Q: The target is the capsular polysaccharide assembling protein CapF C-terminal domain-containing protein from Bacteroidota.

Target sequence: MKITPLDSFSRDDRGYISEYTHERTGQHLIVFSKAGAVRGGHYHKGLSPSKDPEITILLSGTCTFTWRLAGELDSQSAQVVAPARVEVPPGVWHALYADTDTSFIEMNSLDEHVADTFYEE

Starting nanobody, numbered sequentially: QVQLQESGGGLVEAGGSLRLSCLGSGLTSDIIYVGWFRQAPGKEREFVASIIIKTGITNYADSVKGRFTISRDNAKNTVYLQMSSLKPEDTAVYYCAGLTIRYRPVWGQGTQVTVSS

Predicted starting complex, target first:
Amino acid sequence: MKITPLDSFSRDDRGYISEYTHERTGQHLIVFSKAGAVRGGHYHKGLSPSKDPEITILLSGTCTFTWRLAGELDSQSAQVVAPARVEVPPGVWHALYADTDTSFIEMNSLDEHVADTFYEE
Amino acid sequence: QVQLQESGGGLVEAGGSLRLSCLGSGLTSDIIYVGWFRQAPGKEREFVASIIIKTGITNYADSVKGRFTISRDNAKNTVYLQMSSLKPEDTAVYYCAGLTIRYRPVWGQGTQVTVSS
Repeated sequence: MKITPLDSFSRDDRGYISEYTHERTGQHLIVFSKAGAVRGGHYHKGLSPSKDPEITILLSGTCTFTWRLAGELDSQSAQVVAPARVEVPPGVWHALYADTDTSFIEMNSLDEHVADTFYEE
Repeated sequence: QVQLQESGGGLVEAGGSLRLSCLGSGLTSDIIYVGWFRQAPGKEREFVASIIIKTGITNYADSVKGRFTISRDNAKNTVYLQMSSLKPEDTAVYYCAGLTIRYRPVWGQGTQVTVSS
């Protein structure tokens, strides 16, 4: 589990500009979450290359990210402030709680998500 | 809860055709996506075809383009995979998977397709 803030290199009265590394081609998901929404509550097994690791670019807002090894009870949490890059390795259960309205890109297709998303009992 | 059930599998000669069905039951109005996946013995499960229920937008694996067609009948809560020009390498267990509005996959139990040469 790796959280990397994306430094802005330009900031003025209009806002800021930041970069992220383009690593994957094909379809990516664009996700908007209203404040109070919960995403995830699942883990991946690395069956899709785009889930080893899952890469999320938080574009706007603030979320609380909770994670643990799948099958374990003890979790960790961190607040993630946009813009940020989040990497989730296989076998890591994770959930995103939107503290504000948030937008993110997830670097995988729907087909890849369906193929490699698992829930605990 | 949503449940999915595949049917239509069987034995067919190379060059033949089969139609698989994926029947949904339960809270099927919450399904936004249906995909077909297959797994041959000793291989990883692979994507075959998908359809977005609301828009009808489809996607296909390169290995099946031009031979397979996914379609939907929303009145019957059923998604079909029409398979044509079947090859021995299409032999696999075929699974349908749905994605709910809560973004959660639901899997069927699978149906065997065997293509003899």

A: Every structure and outcome here is a computer prediction, with nothing measured in a lab.

Q: What comes of isoleucine in place of Leu99 and glycine in place of Tyr103? Both sit in the binder's CDR3. Leu99 touches the target's Val114, while Tyr103 lies against Leu29, Leu110 and His113 and makes backbone hydrogen bonds to His113 and Tyr119.

A: The variant is predicted to bind worse, with no reliable placement. Removing the ring probably uncovers a hydrophobic patch, though either swap could be responsible.

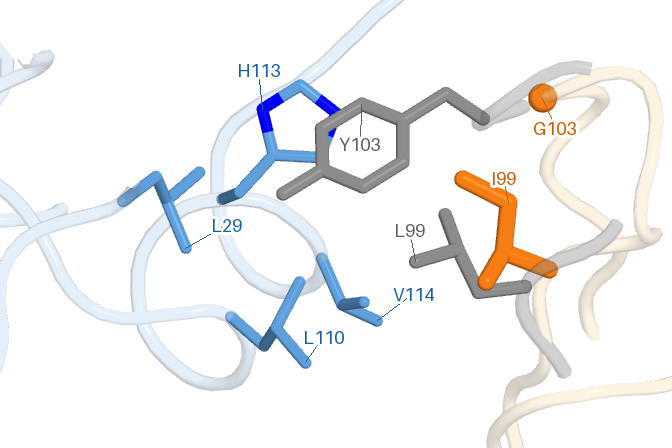
Glycine at 103 and isoleucine at 99, overlaid on the earlier pose, with old side chains gray, new ones orange and target Leu29, Leu110, His113 and Val114 blue. These views use one predicted model apiece and draw its polar contacts as dashes; the text counts only contacts that most of the models share.

Q: What about tryptophan in place of Leu99 and isoleucine in place of Pro105? This CDR3 proline contacts the target's Val114, Thr117 and Tyr119.

A: The pair comes out behind in the prediction, and its position is uncertain. Tryptophan may be too bulky beside Val114.

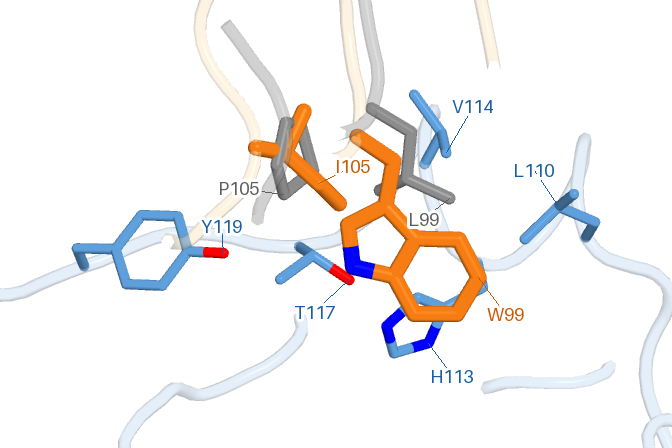
Isoleucine at 105 and tryptophan at 99, near target Val114, Thr117 and Tyr119.

Q: And isoleucine in place of Tyr33, with lysine in place of Asn59? In CDR1 and CDR2 respectively, both hydrogen-bond to the target's Asp111, and Tyr33 also rests on Leu110, Asp111 and Val114.

A: The calculation disfavors them and finds no clear arrangement. Lysine's charge may not make up for two well-placed hydrogen bond donors.

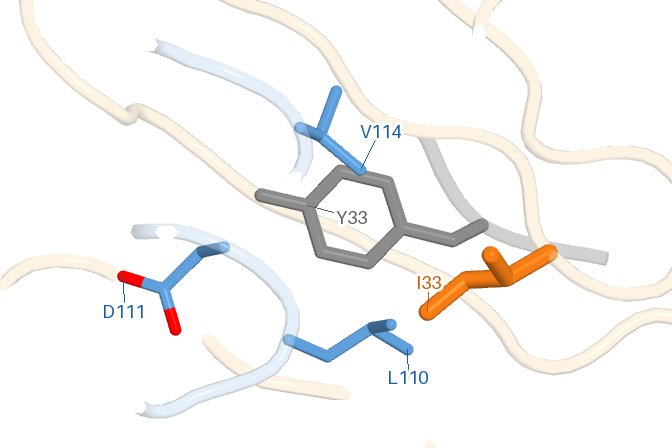
Isoleucine at 33, near target Leu110, Asp111 and Val114.

Q: Next come lysine in place of Ile101 and phenylalanine in place of Tyr103. Ile101, in CDR3, has no lasting contact, while Tyr103 covers the target's Leu29, Leu110 and His113. What happens?

A: This is predicted to bind far better and becomes the working design. Phe103 keeps those three contacts without the backbone hydrogen bonds, and Lys101 makes no steady contact. A ring with no hydroxyl may suit the leucines better, but neither swap is tested alone.

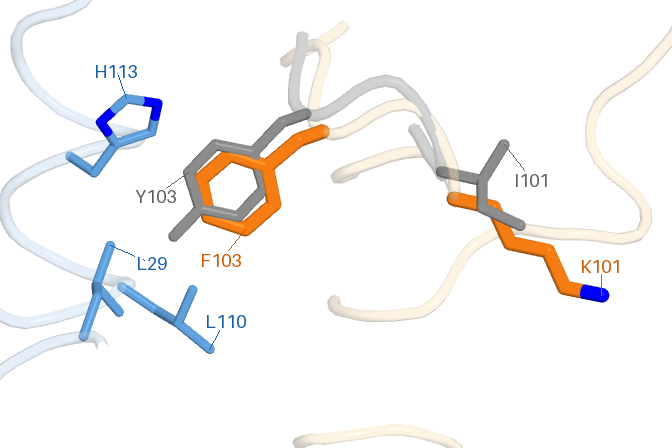
Phenylalanine at 103 and lysine at 101, with target Leu29, Leu110 and His113.

Q: How about histidine in place of Ser50 and tryptophan in place of Pro105? Ser50, in CDR2, hydrogen-bonds to the target's Asp111, and Pro105 now touches Val114 and Thr117.

A: They fall far behind the working design in the prediction, with no trustworthy pose. Either large ring could crowd the interface.

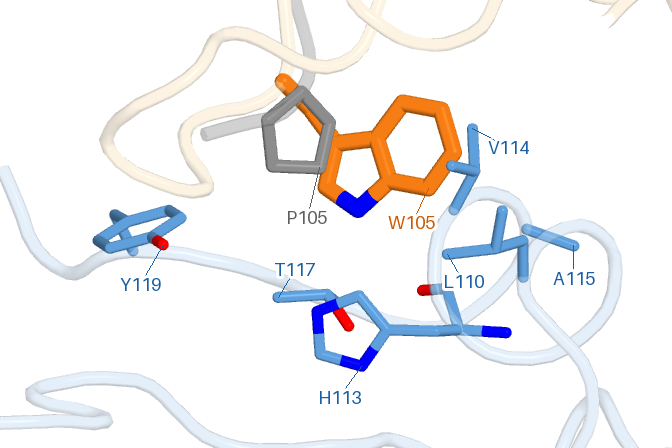
Tryptophan at 105, overlaid on the earlier pose near target Val114, Thr117 and Tyr119.

Q: What of leucine in place of Ile52 and tyrosine in place of Phe103? Ile52, in CDR2, only grazes the target's Leu110, one of Phe103's partners.

A: Predicted binding is much worse. Leu52 still grazes Leu110, and Tyr103 keeps Leu110 and His113 but loses Leu29. That suggests the hydroxyl is unwelcome, although Leu52 may contribute.

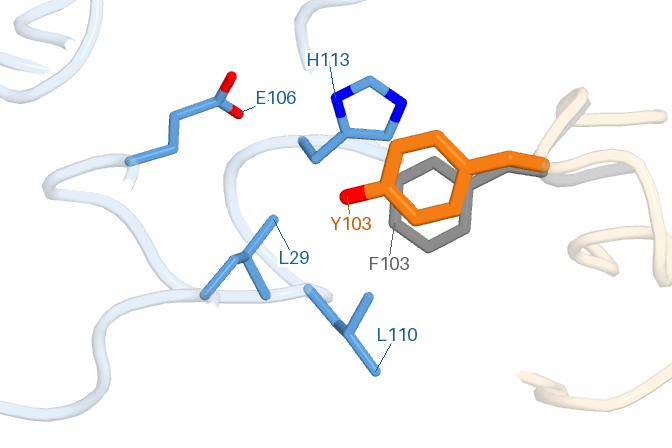
Tyrosine at 103, near target Leu29, Glu106, Leu110 and His113.

Q: And tyrosine in place of both Phe103 and Arg104? The first covers the target's leucines, and its CDR3 neighbor lies against Tyr119.

A: The calculation strongly disfavors this and cannot place the binder reliably. The hydroxyl at 103 is again a suspect.

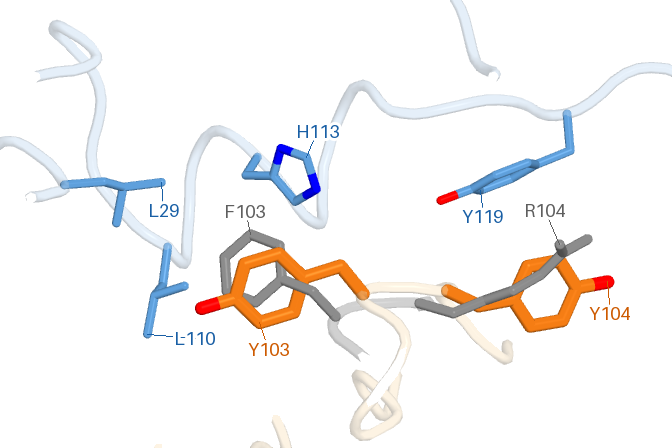
Tyrosines at 103 and 104, near target Leu29, Leu110, His113 and Tyr119.

Q: What follows from lysine in place of Tyr33, a partner of the target's Asp111, and glutamine in place of Phe103, on the leucine patch?

A: The variant is predicted to bind far worse, without a settled pose. Flexible polar chains probably cover hydrophobic surface less well than the two rings.

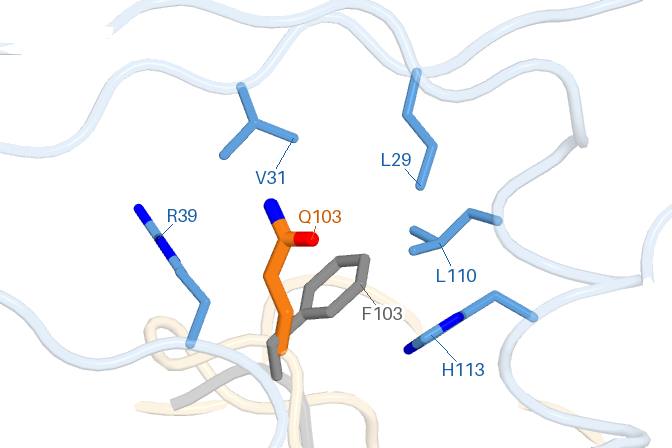
Glutamine at 103, near target Leu29, Arg39, Leu110 and His113.

Q: This round has tyrosine in place of Ile52, at the edge of the target's Leu110, and histidine in place of Phe103, on the same patch. The result?

A: It comes out well behind in the prediction, and its placement is unclear. Histidine may be too polar there, or Tyr52 too large.

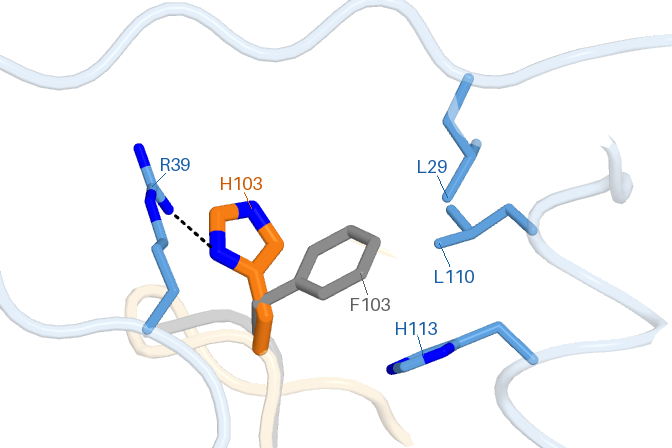
Histidine at 103, near target Leu29, Arg39, Leu110 and His113.

Q: What about phenylalanine in place of Tyr33, which hydrogen-bonds to the target's Asp111, and leucine in place of Ile52, which brushes Leu110?

A: These are heavily disfavored by the calculation, with no dependable pose. Phenylalanine lacks the hydroxyl for that bond, a plausible cause, but Leu52 also appears in another losing pair.

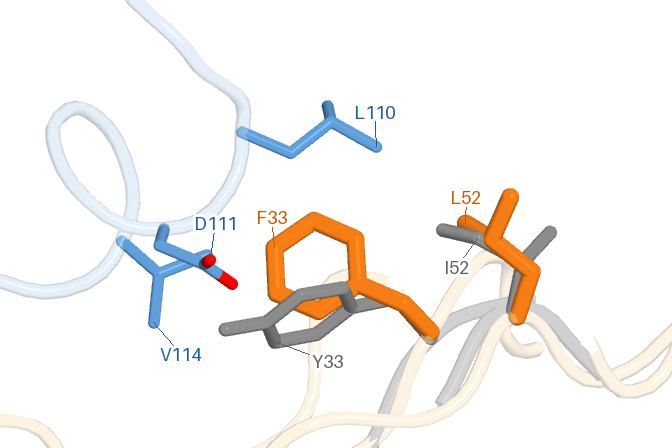
Phenylalanine at 33 and leucine at 52, overlaid on the earlier pose near target Leu110, Asp111 and Val114.

Q: And valine in place of Ile52, beside the target's Leu110, with lysine in place of Leu99, on Val114?

A: Much worse binding is predicted, and no clear complex forms. A charge next to the hydrophobic valine may be costly.

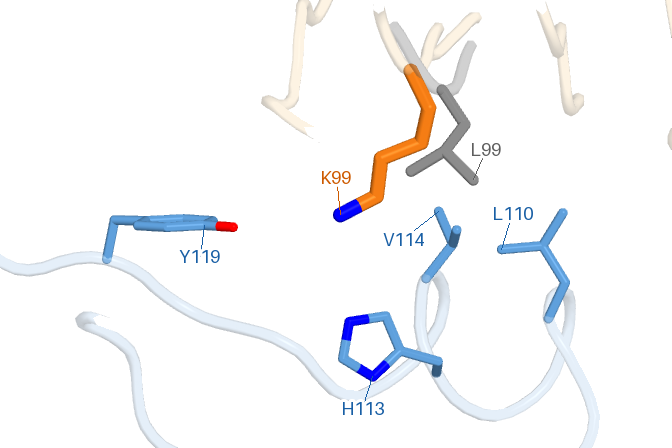
Lysine at 99, near target Leu110, His113, Val114 and Tyr119.

Q: How do proline in place of Ser50 and tyrosine in place of Arg104 fare? The old residues meet the target's Asp111 and Tyr119, respectively.

A: The prediction puts them far behind, with an uncertain pose. Proline cannot donate a hydrogen bond to Asp111 and may distort the binder's strand.

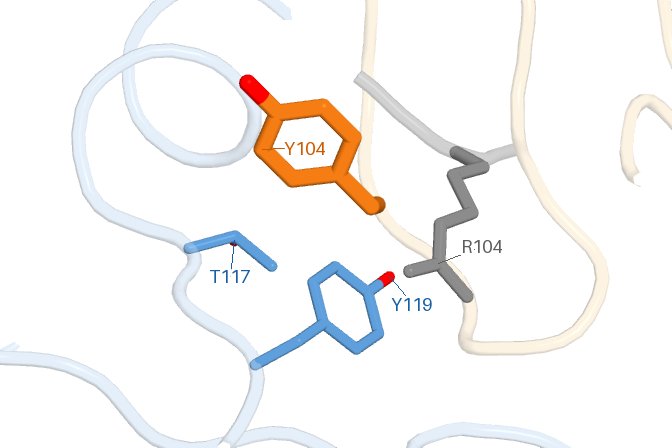
Tyrosine at 104, near target Thr117 and Tyr119.

Q: What of phenylalanine in place of Ala97 and tryptophan in place of Arg104? Ala97, at the base of CDR3, just reaches the target's Val114, and Arg104 contacts Tyr119.

A: They are predicted to bind worse. Phe97 presses on Val114 and Trp104 on Tyr119, while binder Glu44 gains target Leu47 and Pro105 gains Tyr119. However, Leu99 and Pro105 lose Val114, and Phe103 loses Leu29, so the added bulk seems to displace existing contacts.

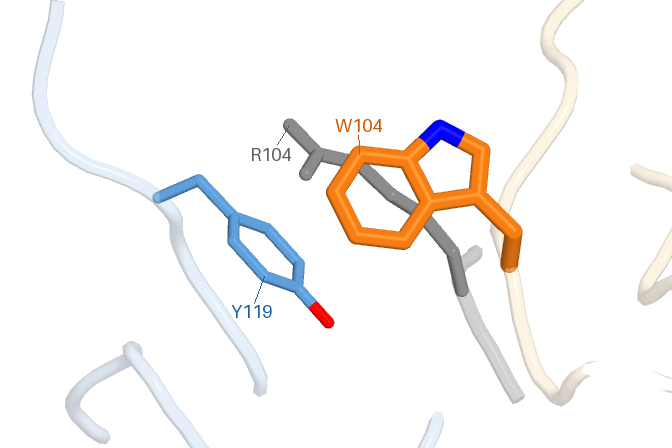
Tryptophan at 104, beside target Tyr119.

Q: And serine in place of Lys54, a CDR2 residue without steady contacts, with tyrosine in place of Arg104, on the target's Tyr119?

A: The calculation disfavors the pair. Ser54 stays clear of the target and Tyr104 keeps Tyr119, but Pro105 loses Val114, perhaps because the loop shifts.

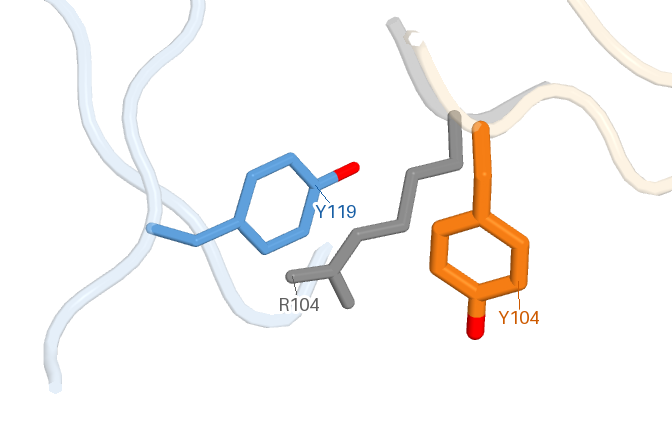
Tyrosine at 104, beside target Tyr119.

Q: What happens with aspartate in place of Ser50, bonded to the target's Asp111, and leucine in place of Pro105, on Val114 and Thr117?

A: Predicted binding is far worse, with no reliable placement. The two aspartates probably repel each other, leaving leucine's effect unknown.

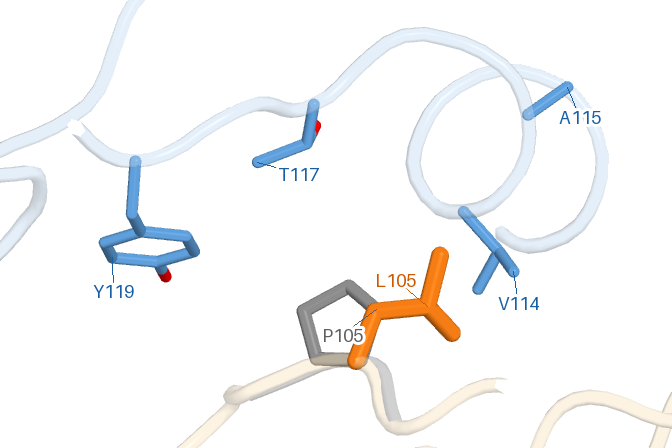
Leucine at 105, overlaid on the earlier pose near target Val114, Ala115, Thr117 and Tyr119.

Q: How about aspartate in place of Arg102, which has no stable contact from CDR3, and tyrosine in place of Arg104, on the target's Tyr119?

A: This comes out behind in the prediction. Asp102 makes no lasting contact, Tyr104 keeps Tyr119, and Phe103 gains backbone hydrogen bonds to His113 and Tyr119. The contacts do not explain the decline.

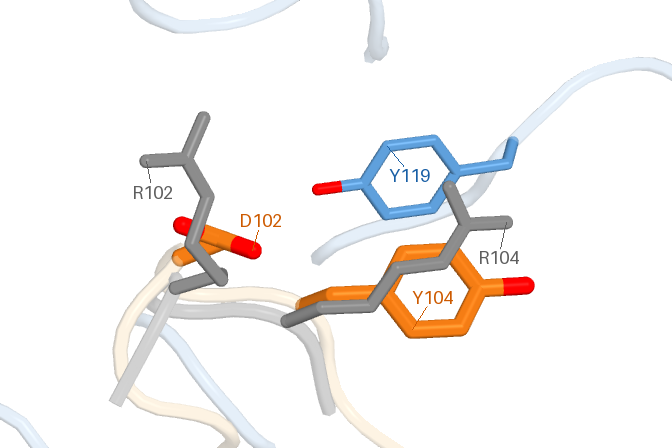
Tyrosine at 104 and aspartate at 102, with target Tyr119.

Q: And tyrosine in place of both Arg104, on the target's Tyr119, and Pro105, on Val114 and Thr117?

A: The calculation strongly disfavors them and leaves the pose unresolved. As with tryptophan, an aromatic ring may not fit at 105.

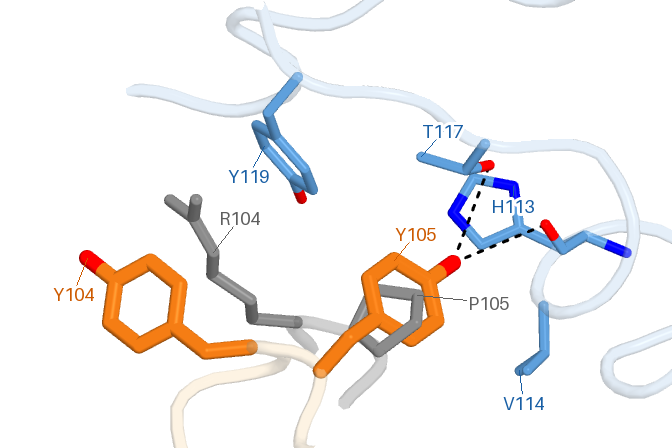
Tyrosines at 104 and 105, near target His113, Val114, Thr117 and Tyr119.

Q: What about tyrosine in place of Arg104, on the target's Tyr119, and isoleucine in place of Pro105, on Val114 and Thr117?

A: This is predicted to bind better and becomes the working design. Tyr104 keeps Tyr119, and Ile105 contacts Val114, Thr117 and Tyr119, with a backbone hydrogen bond to the last. In the framework, Glu44 gains target Leu47, and Arg45 touches Phe118 and hydrogen-bonds to Ala115's backbone. Leu99 loses Val114. Replacing proline frees a backbone NH, which may help, but both swaps lose in other pairings, so neither earns sole credit.

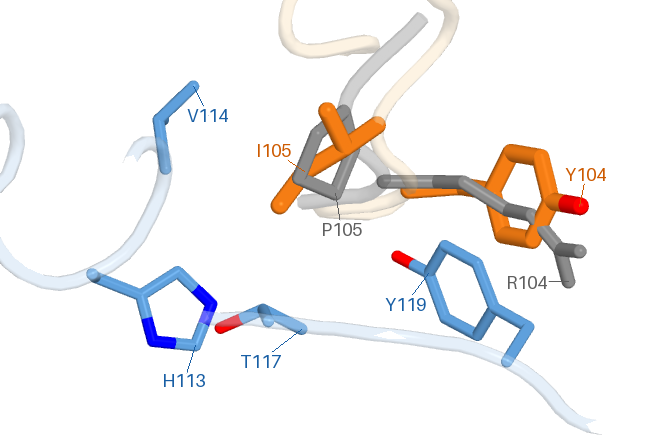
Isoleucine at 105 and tyrosine at 104, near target His113, Val114, Thr117 and Tyr119.

Q: Which design is best overall?

A: That one, carrying Lys101, Phe103, Tyr104 and Ile105. It has a confidently modelled interface and is predicted to bind far better than the start.

Final sequence: QVQLQESGGGLVEAGGSLRLSCLGSGLTSDIIYVGWFRQAPGKEREFVASIIIKTGITNYADSVKGRFTISRDNAKNTVYLQMSSLKPEDTAVYYCAGLTKRFYIVWGQGTQVTVSS

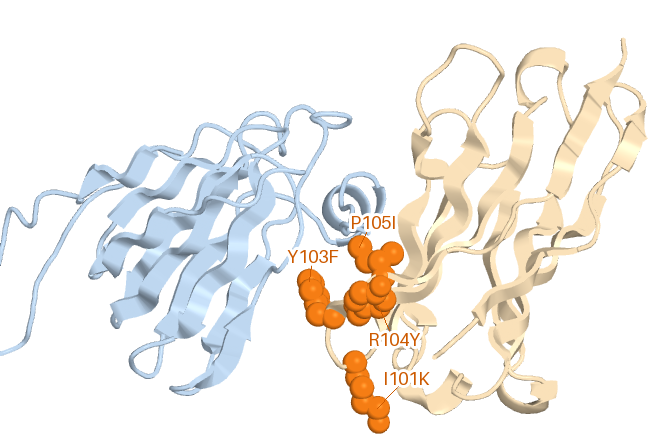
The final complex, with the target pale blue, the binder pale orange and the changed side chains as orange spheres.

Q: What does this target want from a binder?

A: The predictions favor covering its helix from Leu110 to Ala115 and the loop that follows. The target's Asp111 takes neutral hydrogen bond donors from Tyr33, Ser50 and Asn59, with the binder's Phe47 alongside. Val114 takes hydrophobic cover from Tyr33, Phe37, Ile105 and Trp107. Phenylalanine is preferred at 103, against Leu110 and His113, and tyrosine at 104 with isoleucine at 105 suits Tyr119.

Although every swap comes paired, the predictions argue against removing Asp111's donors or placing a negative charge beside it. They also disfavor polar side chains or glycine at 103, bulk or charge at 99, and aromatic rings at 105.